Student: The target is a protein N-acetyltransferase of the RimJ/RimL family, from Lewinellaceae, and the sequence may be one domain of it. The binder is an antibody Fv.
Target: MALQPPLETERLYLRKATPDDAHFFLALLTSKGWLDNIGDRGVYTLADAKKYLEEKILPGYQVPGQGTMLCVLKSDGTIIGNTGIYDRPGLDLKDFGFAFLEAFHGQGYAFEASVANLAYAKSHGINELLAITLPTNGPSLRLLGRLGFEREKMIRLEGDPEELVLLRRTSNTTT
Starting Fv, HC and LC: VH: DVQLQESGPSLVKPSQTLSLTCSVTGDSVRIGFWSWIRKFPGNRLEYMGYVNLYGETLYNPSLKSRISITRDTSKNQYYLDLNSVTTEDTATYYCANLDEYYWGQGTLVTVSA VL: DIVLTQSPATLSVTPGNSVSLSCRASQSIDEKLHWYQQKSHESPRLLIKYASERASGIPSRFRGRGRGTRFRLSINSVETEDFGMYFCQQTNKRLATFGGGTKLEIK

Here is the predicted structure of the unmutated complex.
Amino acid sequence: MALQPPLETERLYLRKATPDDAHFFLALLTSKGWLDNIGDRGVYTLADAKKYLEEKILPGYQVPGQGTMLCVLKSDGTIIGNTGIYDRPGLDLKDFGFAFLEAFHGQGYAFEASVANLAYAKSHGINELLAITLPTNGPSLRLLGRLGFEREKMIRLEGDPEELVLLRRTSNTTT
Amino acid sequence: DVQLQESGPSLVKPSQTLSLTCSVTGDSVRIGFWSWIRKFPGNRLEYMGYVNLYGETLYNPSLKSRISITRDTSKNQYYLDLNSVTTEDTATYYCANLDEYYWGQGTLVTVSA
Amino acid sequence: DIVLTQSPATLSVTPGNSVSLSCRASQSIDEKLHWYQQKSHESPRLLIKYASERASGIPSRFRGRGRGTRFRLSINSVETEDFGMYFCQQTNKRLATFGGGTKLEIK
Repeated sequence: MALQPPLETERLYLRKATPDDAHFFLALLTSKGWLDNIGDRGVYTLADAKKYLEEKILPGYQVPGQGTMLCVLKSDGTIIGNTGIYDRPGLDLKDFGFAFLEAFHGQGYAFEASVANLAYAKSHGINELLAITLPTNGPSLRLLGRLGFEREKMIRLEGDPEELVLLRRTSNTTT
Repeated sequence: DVQLQESGPSLVKPSQTLSLTCSVTGDSVRIGFWSWIRKFPGNRLEYMGYVNLYGETLYNPSLKSRISITRDTSKNQYYLDLNSVTTEDTATYYCANLDEYYWGQGTLVTVSA
Repeated sequence: DIVLTQSPATLSVTPGNSVSLSCRASQSIDEKLHWYQQKSHESPRLLIKYASERASGIPSRFRGRGRGTRFRLSINSVETEDFGMYFCQQTNKRLATFGGGTKLEIK
């Protein structure tokens, strides 16, 4: 049975982004954690964030089971992070990622959201995923391990000076 | 219409803390990035910093040890505290949202013994 | 920091003539350069965003151009209401910086 957003967890709703969510993307992409661990995407104004949303986020929803899911607290409607599944140039399979605002780290939100997003992907036939992260990103590596990703090799993407850990996860399939 | 209005003392003594309030009407400080900017007597503008929708701040490094920007969403206000002022802090202070191009009218603060 | 250098510091012009103001960035900022006008006792008013896009309600006599490190604001047929200060501002990083300004005054 194919799942459809919004997805619901204990504390979160996971929903697709809309054009009205540009302030969240501006805050996320200018945060220290994003700039240090993911990279500068050139998003520094609200106009930049609106363009990023239109060009990089919204088109991904054309493929069922993937795209960016915003993580929204049930308690007050605050958007605290995102988790997504993407077609990344240089990778043979779709890749899984997540990023949360610093105030919401260490509270289990990323794991809770990721479990739901992986179930969503599986319900649409996406059973095998990659993930990439810096080898120094201990928190990301630990979370990916808890989600069932296993380290496979080091890779270097075109134009990227940093070597990254490539991890792979395969969902169990039952008939 | 969105309006930003600065308020606070027009005269502050050296070594004291300069404290200003920006009152916002027509929009909510719950959303967006809310800044303080000052203009010195020689017409030089200096970006001081912001507070955003998550309470996160960015400060000009030249002010980092002296500056605090906070907000109160229940009053729809945000604030500037600048510690240990000197006569070199004499300026017109503006609250602003540079993403929406909102500016307050500015308030002159003179630092003088 | 990204330093913006404006020239000239003062520009005297007779109404009806045209002028051009310069802003130079210390490093490439692509098109992320904005122009403001500030008249006496007023707050800054946005004229041009992203080097060349006029803000809403700005007359067509104001034109911006540039990319990278060199930017210009042109005012064709200066009107008496145009006198005041002009600032450039960059948003290539979240910490904005401003140019030193150009004073446009009546000749």
Where does the Fv sit?

Tutor: In the model, HC covers a helix with His23, Phe24, Leu26 and Ala27, and reaches Thr78, Ile79 and Leu101. LC covers the stretch from Gly42 to Asp48, which runs from a loop into a helix. Antibody residues are numbered straight along each chain. Nothing here is measured: the structures are predicted, and each edit's effect comes from comparing how a structure prediction model rates the interfaces.

Student: Begin with CDR-L3. What does R94Y in LC do?

Tutor: R94Y outperforms the start in silico, by a clear margin. Arg94 hydrogen-bonds to the backbone of target Tyr44 and lies against that residue. Tyr94 gives up the hydrogen bond but contacts both Thr30 and Tyr44. An uncharged side chain probably suits this patch better than a charged one. The template now carries R94Y.

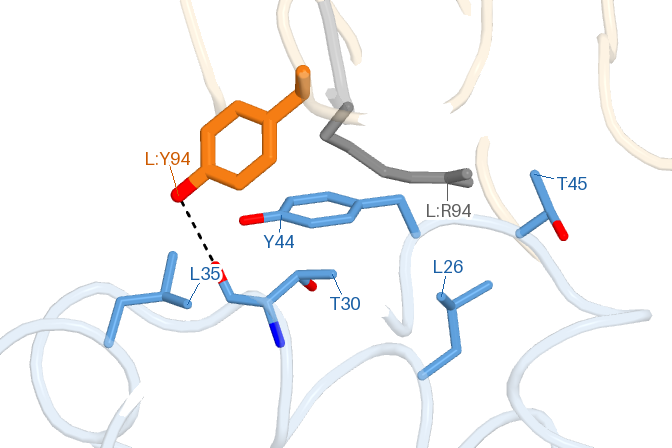
Close-up of LC R94Y, with the old side chain in gray, the new one in orange and target residues Leu26, Thr30, Leu35, Tyr44 and Thr45 in blue. Each close-up shows one of several predicted models, with close polar atoms joined by dashes; the text follows the consensus of the predictions, so the two can differ.

Student: On that template, what about L53P in CDR-H2 of HC?

Tutor: L53P brings a large predicted loss, so the template stays. Leu53 rests against target His23. With Pro53 the model finds no placement it trusts, so there are no new contacts to compare. Proline is smaller than leucine and probably fills the space beside His23 less well.

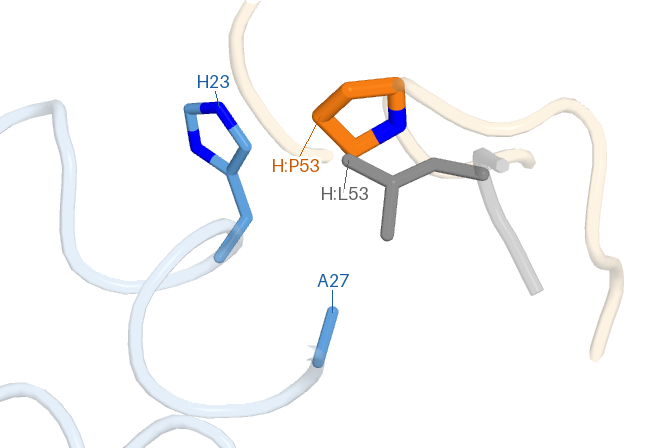
Close-up of HC L53P near target residues His23 and Ala27.

Student: His23 has another neighbor in CDR-H1. How does I31G in HC fare?

Tutor: I31G is far less likely to bind, by the model, and is dropped. Ile31 makes hydrophobic contact with His23. Glycine has no side chain to replace it, which may be why the predicted pose becomes unreliable.

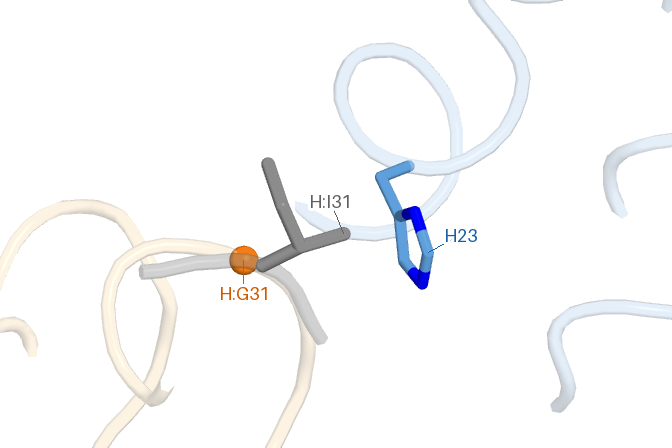
Close-up of HC I31G near target residue His23.

Student: And E100W, in CDR-H3 of HC?

Tutor: The predicted effect of E100W is strongly negative, and the template is unchanged. Glu100 has only marginal contact with target Leu46, and the model can't settle on a pose for the Trp100 version. So slight a contact doesn't explain so large a loss.

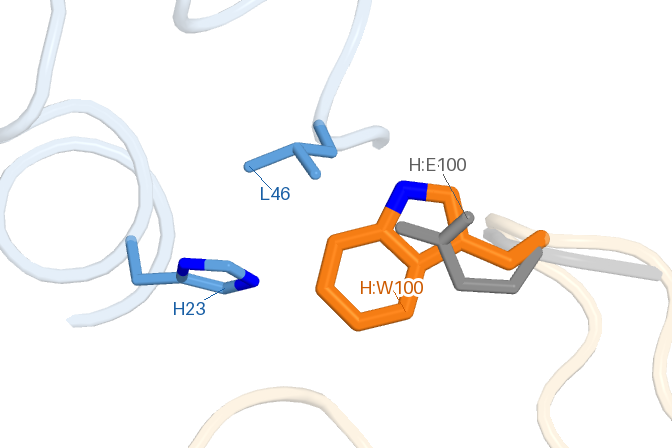
Close-up of HC E100W, laid onto the earlier design's pose, near target residues His23 and Leu46.

Student: Back to LC: what does Y50N do in CDR-L2?

Tutor: Y50N underperforms the template badly in silico, so Tyr50 stays. That tyrosine hydrogen-bonds to target Thr45 and lies against Ala47. Asparagine is also polar, but it is smaller and has no ring, so it probably can't cover the same surface. The model gives no dependable pose for it.

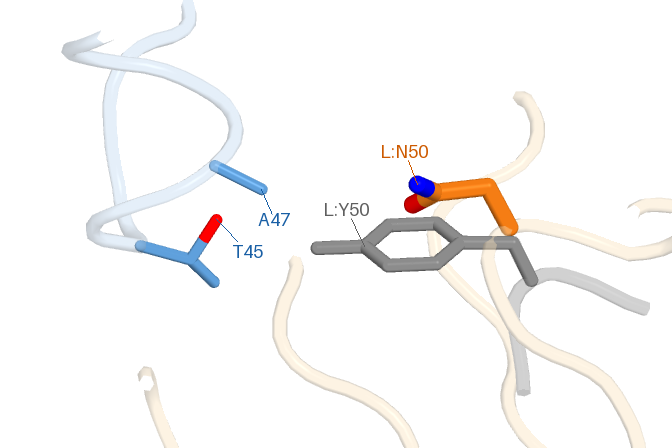
Close-up of LC Y50N near target residues Thr45 and Ala47.

Student: Now two edits together, I31L in HC + T91I in LC?

Tutor: I31L + T91I is a large predicted loss, and neither edit is kept. Ile31 contacts His23, and LC Thr91 sits against target Thr45. Both replacements are hydrophobic, yet the model no longer places the pair with confidence. The contacts don't explain this, and the design can't show which edit is at fault.

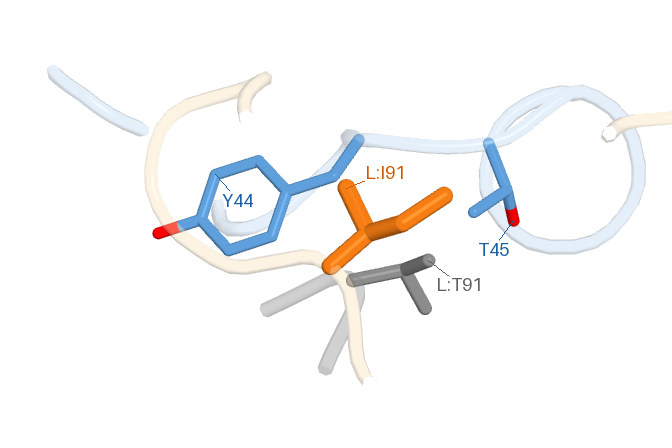
Close-up of LC T91I near target residues Tyr44 and Thr45.

Student: What about Y54F + E100V, both in HC?

Tutor: Y54F + E100V is much less likely to bind than the template, by the model. Tyr54 touches Phe24, Ala27, Thr78, Ile79 and Leu101, and its side chain hydrogen-bonds to the backbone of Ile79. Phenylalanine keeps the ring but lacks the hydroxyl, so that bond can't form, which may matter here. Glu100 changes too, though, so the loss can't be pinned on either edit. The template holds.

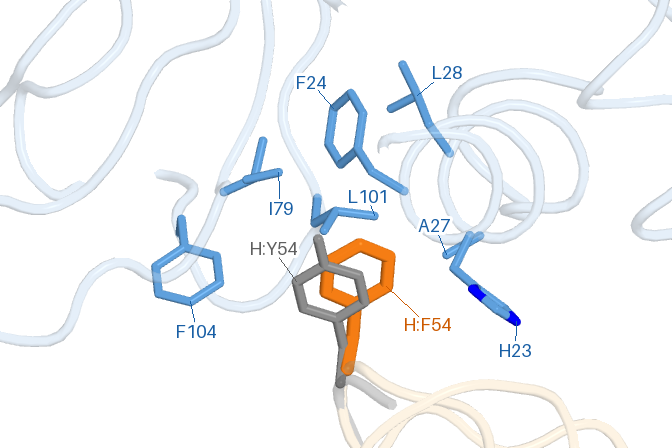
Close-up of HC Y54F, laid onto the earlier design's pose, near target residues His23, Phe24, Ala27, Leu28, Ile79, Leu101 and Phe104.

Student: Then take that position alone, with Y54N in HC?

Tutor: Y54N also has a strongly negative predicted effect, this time with nothing else changed. Asparagine is polar but far smaller than tyrosine, so it probably can't span the five target residues that Tyr54 reaches. No trustworthy pose emerges, and Tyr54 remains in the template.

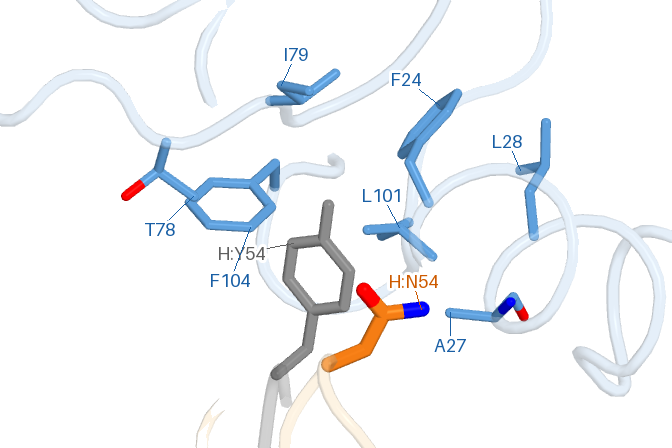
Close-up of HC Y54N, laid onto the earlier design's pose, near target residues Phe24, Ala27, Leu28, Thr78, Ile79, Leu101 and Phe104.

Student: HC has a tyrosine at 50 as well. What does Y50S do?

Tutor: Y50S falls far below the template in silico and is not kept. HC Tyr50 only grazes target Thr30, and the Ser50 version has no reliable pose. The direct contacts don't account for a loss this size.

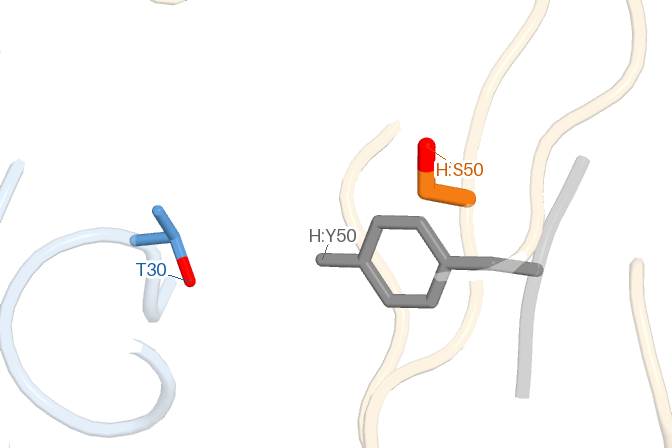
Close-up of HC Y50S near target residue Thr30.

Student: In CDR-L3, how does T91S + N92G in LC do?

Tutor: T91S + N92G gives a clear predicted gain, and both edits join R94Y in the template. Thr91 sits against Thr45, while Ser91 has only light contact with Tyr44 and Thr45. Position 92 stays at the edge of Tyr44 before and after. Contacts shrink if anything, so they don't explain the gain. Both new residues are smaller, so eased crowding is possible, but the two edits can't be separated.

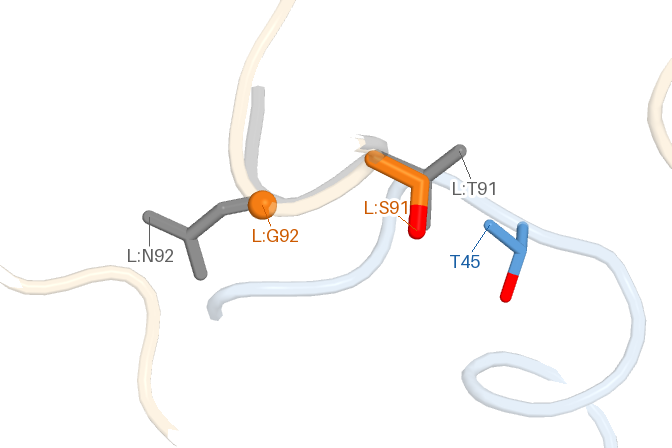
Close-up of LC T91S + N92G near target residue Thr45.

Student: Position 94 of LC is now tyrosine. What if it becomes methionine, Y94M?

Tutor: Y94M outperforms the template by a large margin in silico. Met94 keeps the contacts with Thr30 and Tyr44 and adds Leu35, although neighboring Lys93 loses its contact with Tyr44. A nonpolar side chain probably suits Leu35 well. The template now has Ser91, Gly92 and Met94 in LC.

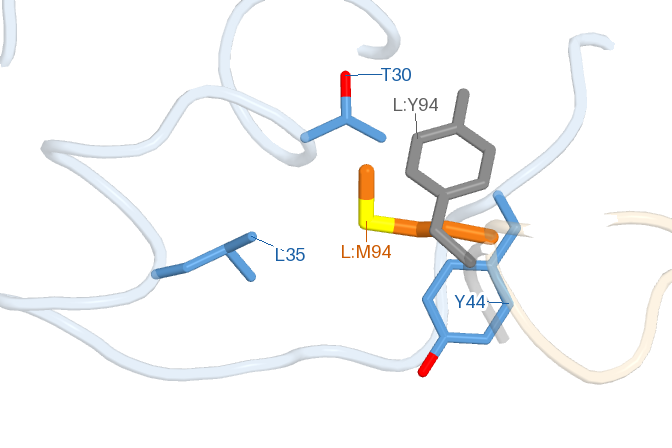
Close-up of LC Y94M near target residues Thr30, Leu35 and Tyr44.

Student: Next, D99F in HC + K32Y in LC?

Tutor: D99F + K32Y is a large predicted loss, and the template stands. The side chain of Asp99 hydrogen-bonds to the backbone of Leu46 and also touches that residue. Lys32 hydrogen-bonds to the backbone of Gly42 and forms a salt bridge with target Asp48. Phenylalanine can't make the first hydrogen bond, and uncharged tyrosine can't make the salt bridge, so either edit could be costly. The model has no firm pose for the pair.

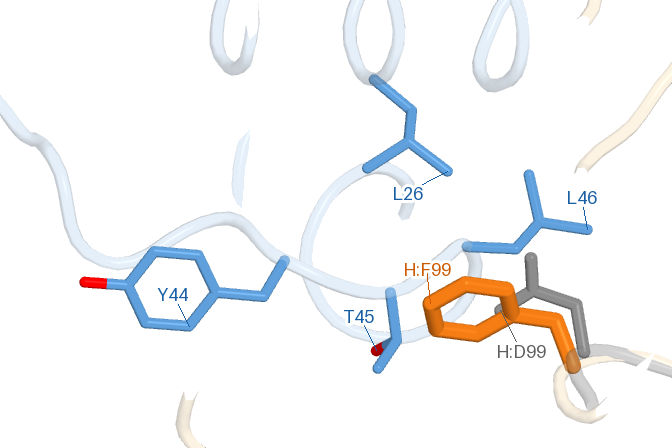
Close-up of HC D99F, laid onto the earlier design's pose, near target residues Leu26, Tyr44, Thr45 and Leu46.

Student: And Y50R + M94F, both in LC?

Tutor: Y50R + M94F is less likely to bind than the template, by the model, though the drop is smaller than most of the losses so far. Arg50 loses the hydrogen bond to Thr45 and only brushes Ala47. Phe94 still meets Thr30 and Tyr44 but no longer Leu35. Lys93 gains a salt bridge with target Asp40, which evidently doesn't make up for the rest in the prediction. The blame can't be divided, and neither edit is kept.

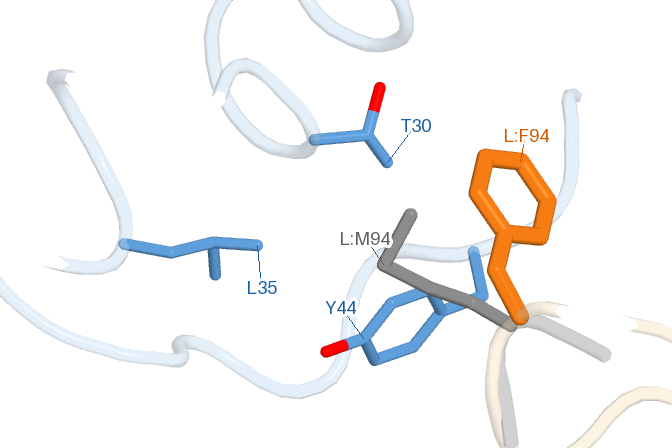
Close-up of LC M94F near target residues Thr30, Leu35 and Tyr44.

Student: What about D99Y in HC + G92M in LC?

Tutor: D99Y + G92M has a strongly negative predicted effect, so Asp99 and Gly92 stay. Tyrosine is bulkier than aspartate and uncharged, and may not fit where Asp99 meets Leu46. Met92 also puts bulk where glycine has none. The model offers no dependable pose, and the two effects can't be told apart.

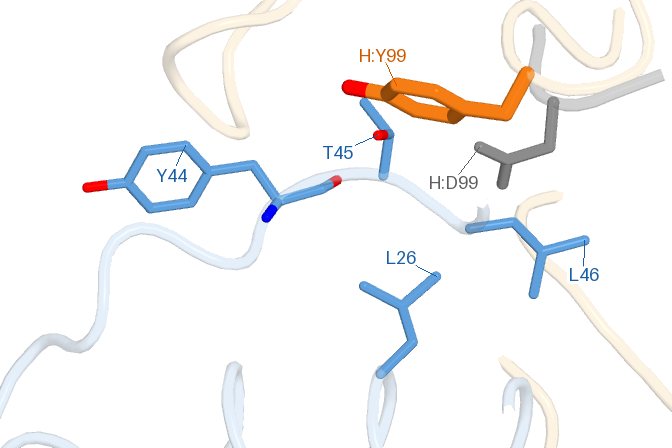
Close-up of HC D99Y, laid onto the earlier design's pose, near target residues Leu26, Tyr44, Thr45 and Leu46.

Student: And F33W + L53S in HC?

Tutor: F33W + L53S underperforms the template heavily in silico. Trp33 keeps Phe33's contacts with Leu26 and Ala27 and adds His23, while Ser53 has only a faint contact with His23. Serine is small and polar, so it probably replaces leucine poorly, but the tryptophan may contribute to the loss too. The template is unchanged.

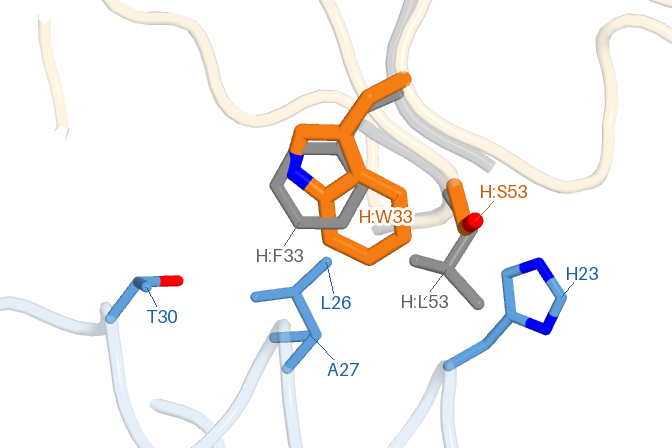
Close-up of HC F33W + L53S near target residues His23, Leu26, Ala27 and Thr30.

Student: What does I31K in HC + K32Y in LC do?

Tutor: I31K + K32Y is another large predicted loss, and neither edit is kept. Lys31 puts a charge where Ile31 made hydrophobic contact with His23, and Tyr32 can't keep the salt bridge to Asp48. Either change could hurt, and no reliable pose is left to tell them apart.

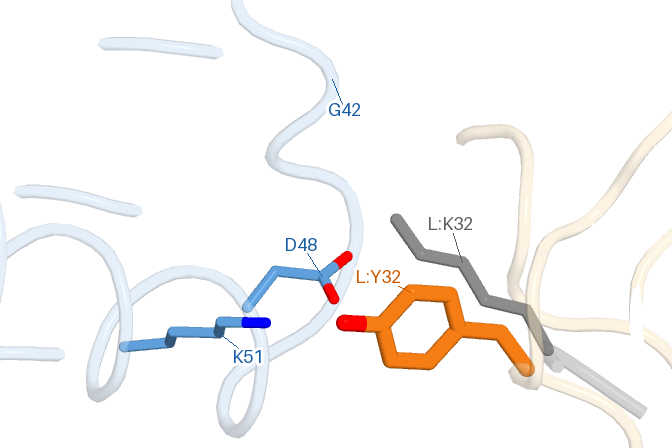
Close-up of LC K32Y, laid onto the earlier design's pose, near target residues Gly42, Asp48 and Lys51.

Student: Which design ends up best?

Tutor: The template with T91S, N92G and, at position 94, methionine in place of the original arginine, all in LC. HC is the same as at the start. The model rates it far above the starting Fv.
Final Fv, HC and LC: VH: DVQLQESGPSLVKPSQTLSLTCSVTGDSVRIGFWSWIRKFPGNRLEYMGYVNLYGETLYNPSLKSRISITRDTSKNQYYLDLNSVTTEDTATYYCANLDEYYWGQGTLVTVSA VL: DIVLTQSPATLSVTPGNSVSLSCRASQSIDEKLHWYQQKSHESPRLLIKYASERASGIPSRFRGRGRGTRFRLSINSVETEDFGMYFCQQSGKMLATFGGGTKLEIK

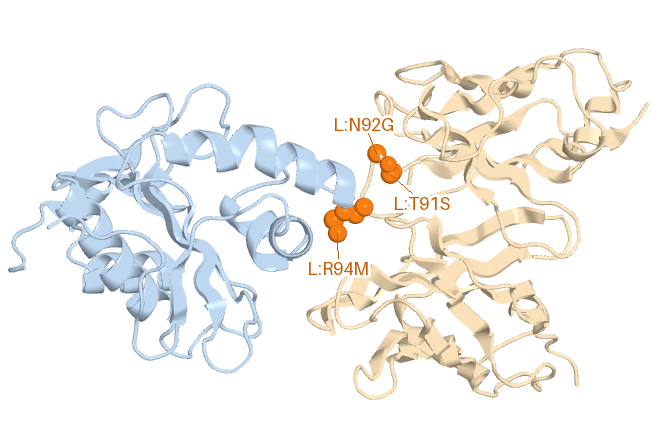
The whole final complex, with the target in pale blue, the binder in pale orange and the side chains that differ from the start as orange spheres.

Student: So what does this target want from a binder?

Tutor: The predictions favor hydrophobic side chains around His23, Leu26 and Ala27, supplied by HC Ile31, Phe33 and Leu53. Losing the side chain at 31 or putting proline at 53 is costly on its own. They also favor a large, hydrogen-bonding aromatic at HC 54, where tyrosine reaches Ile79 and Leu101; asparagine fails there alone, and phenylalanine fails alongside another edit.

On the LC side, Tyr50 suits Thr45 and Ala47, and asparagine is a poor substitute. Position 94 wants an uncharged side chain that reaches Thr30 and Tyr44, and methionine, which also meets Leu35, does best. Small residues at 91 and 92 look favorable, though they were only tested as a pair.

HC Asp99, beside Leu46, and LC Lys32, paired with Asp48, look worth keeping, but they were changed only alongside other edits, so their separate worth is unproven. HC Tyr50 and Glu100 deserve caution too: replacing either one alone is predicted to be very harmful, despite their slight contact with the target. Whether any of these designs really binds remains unknown.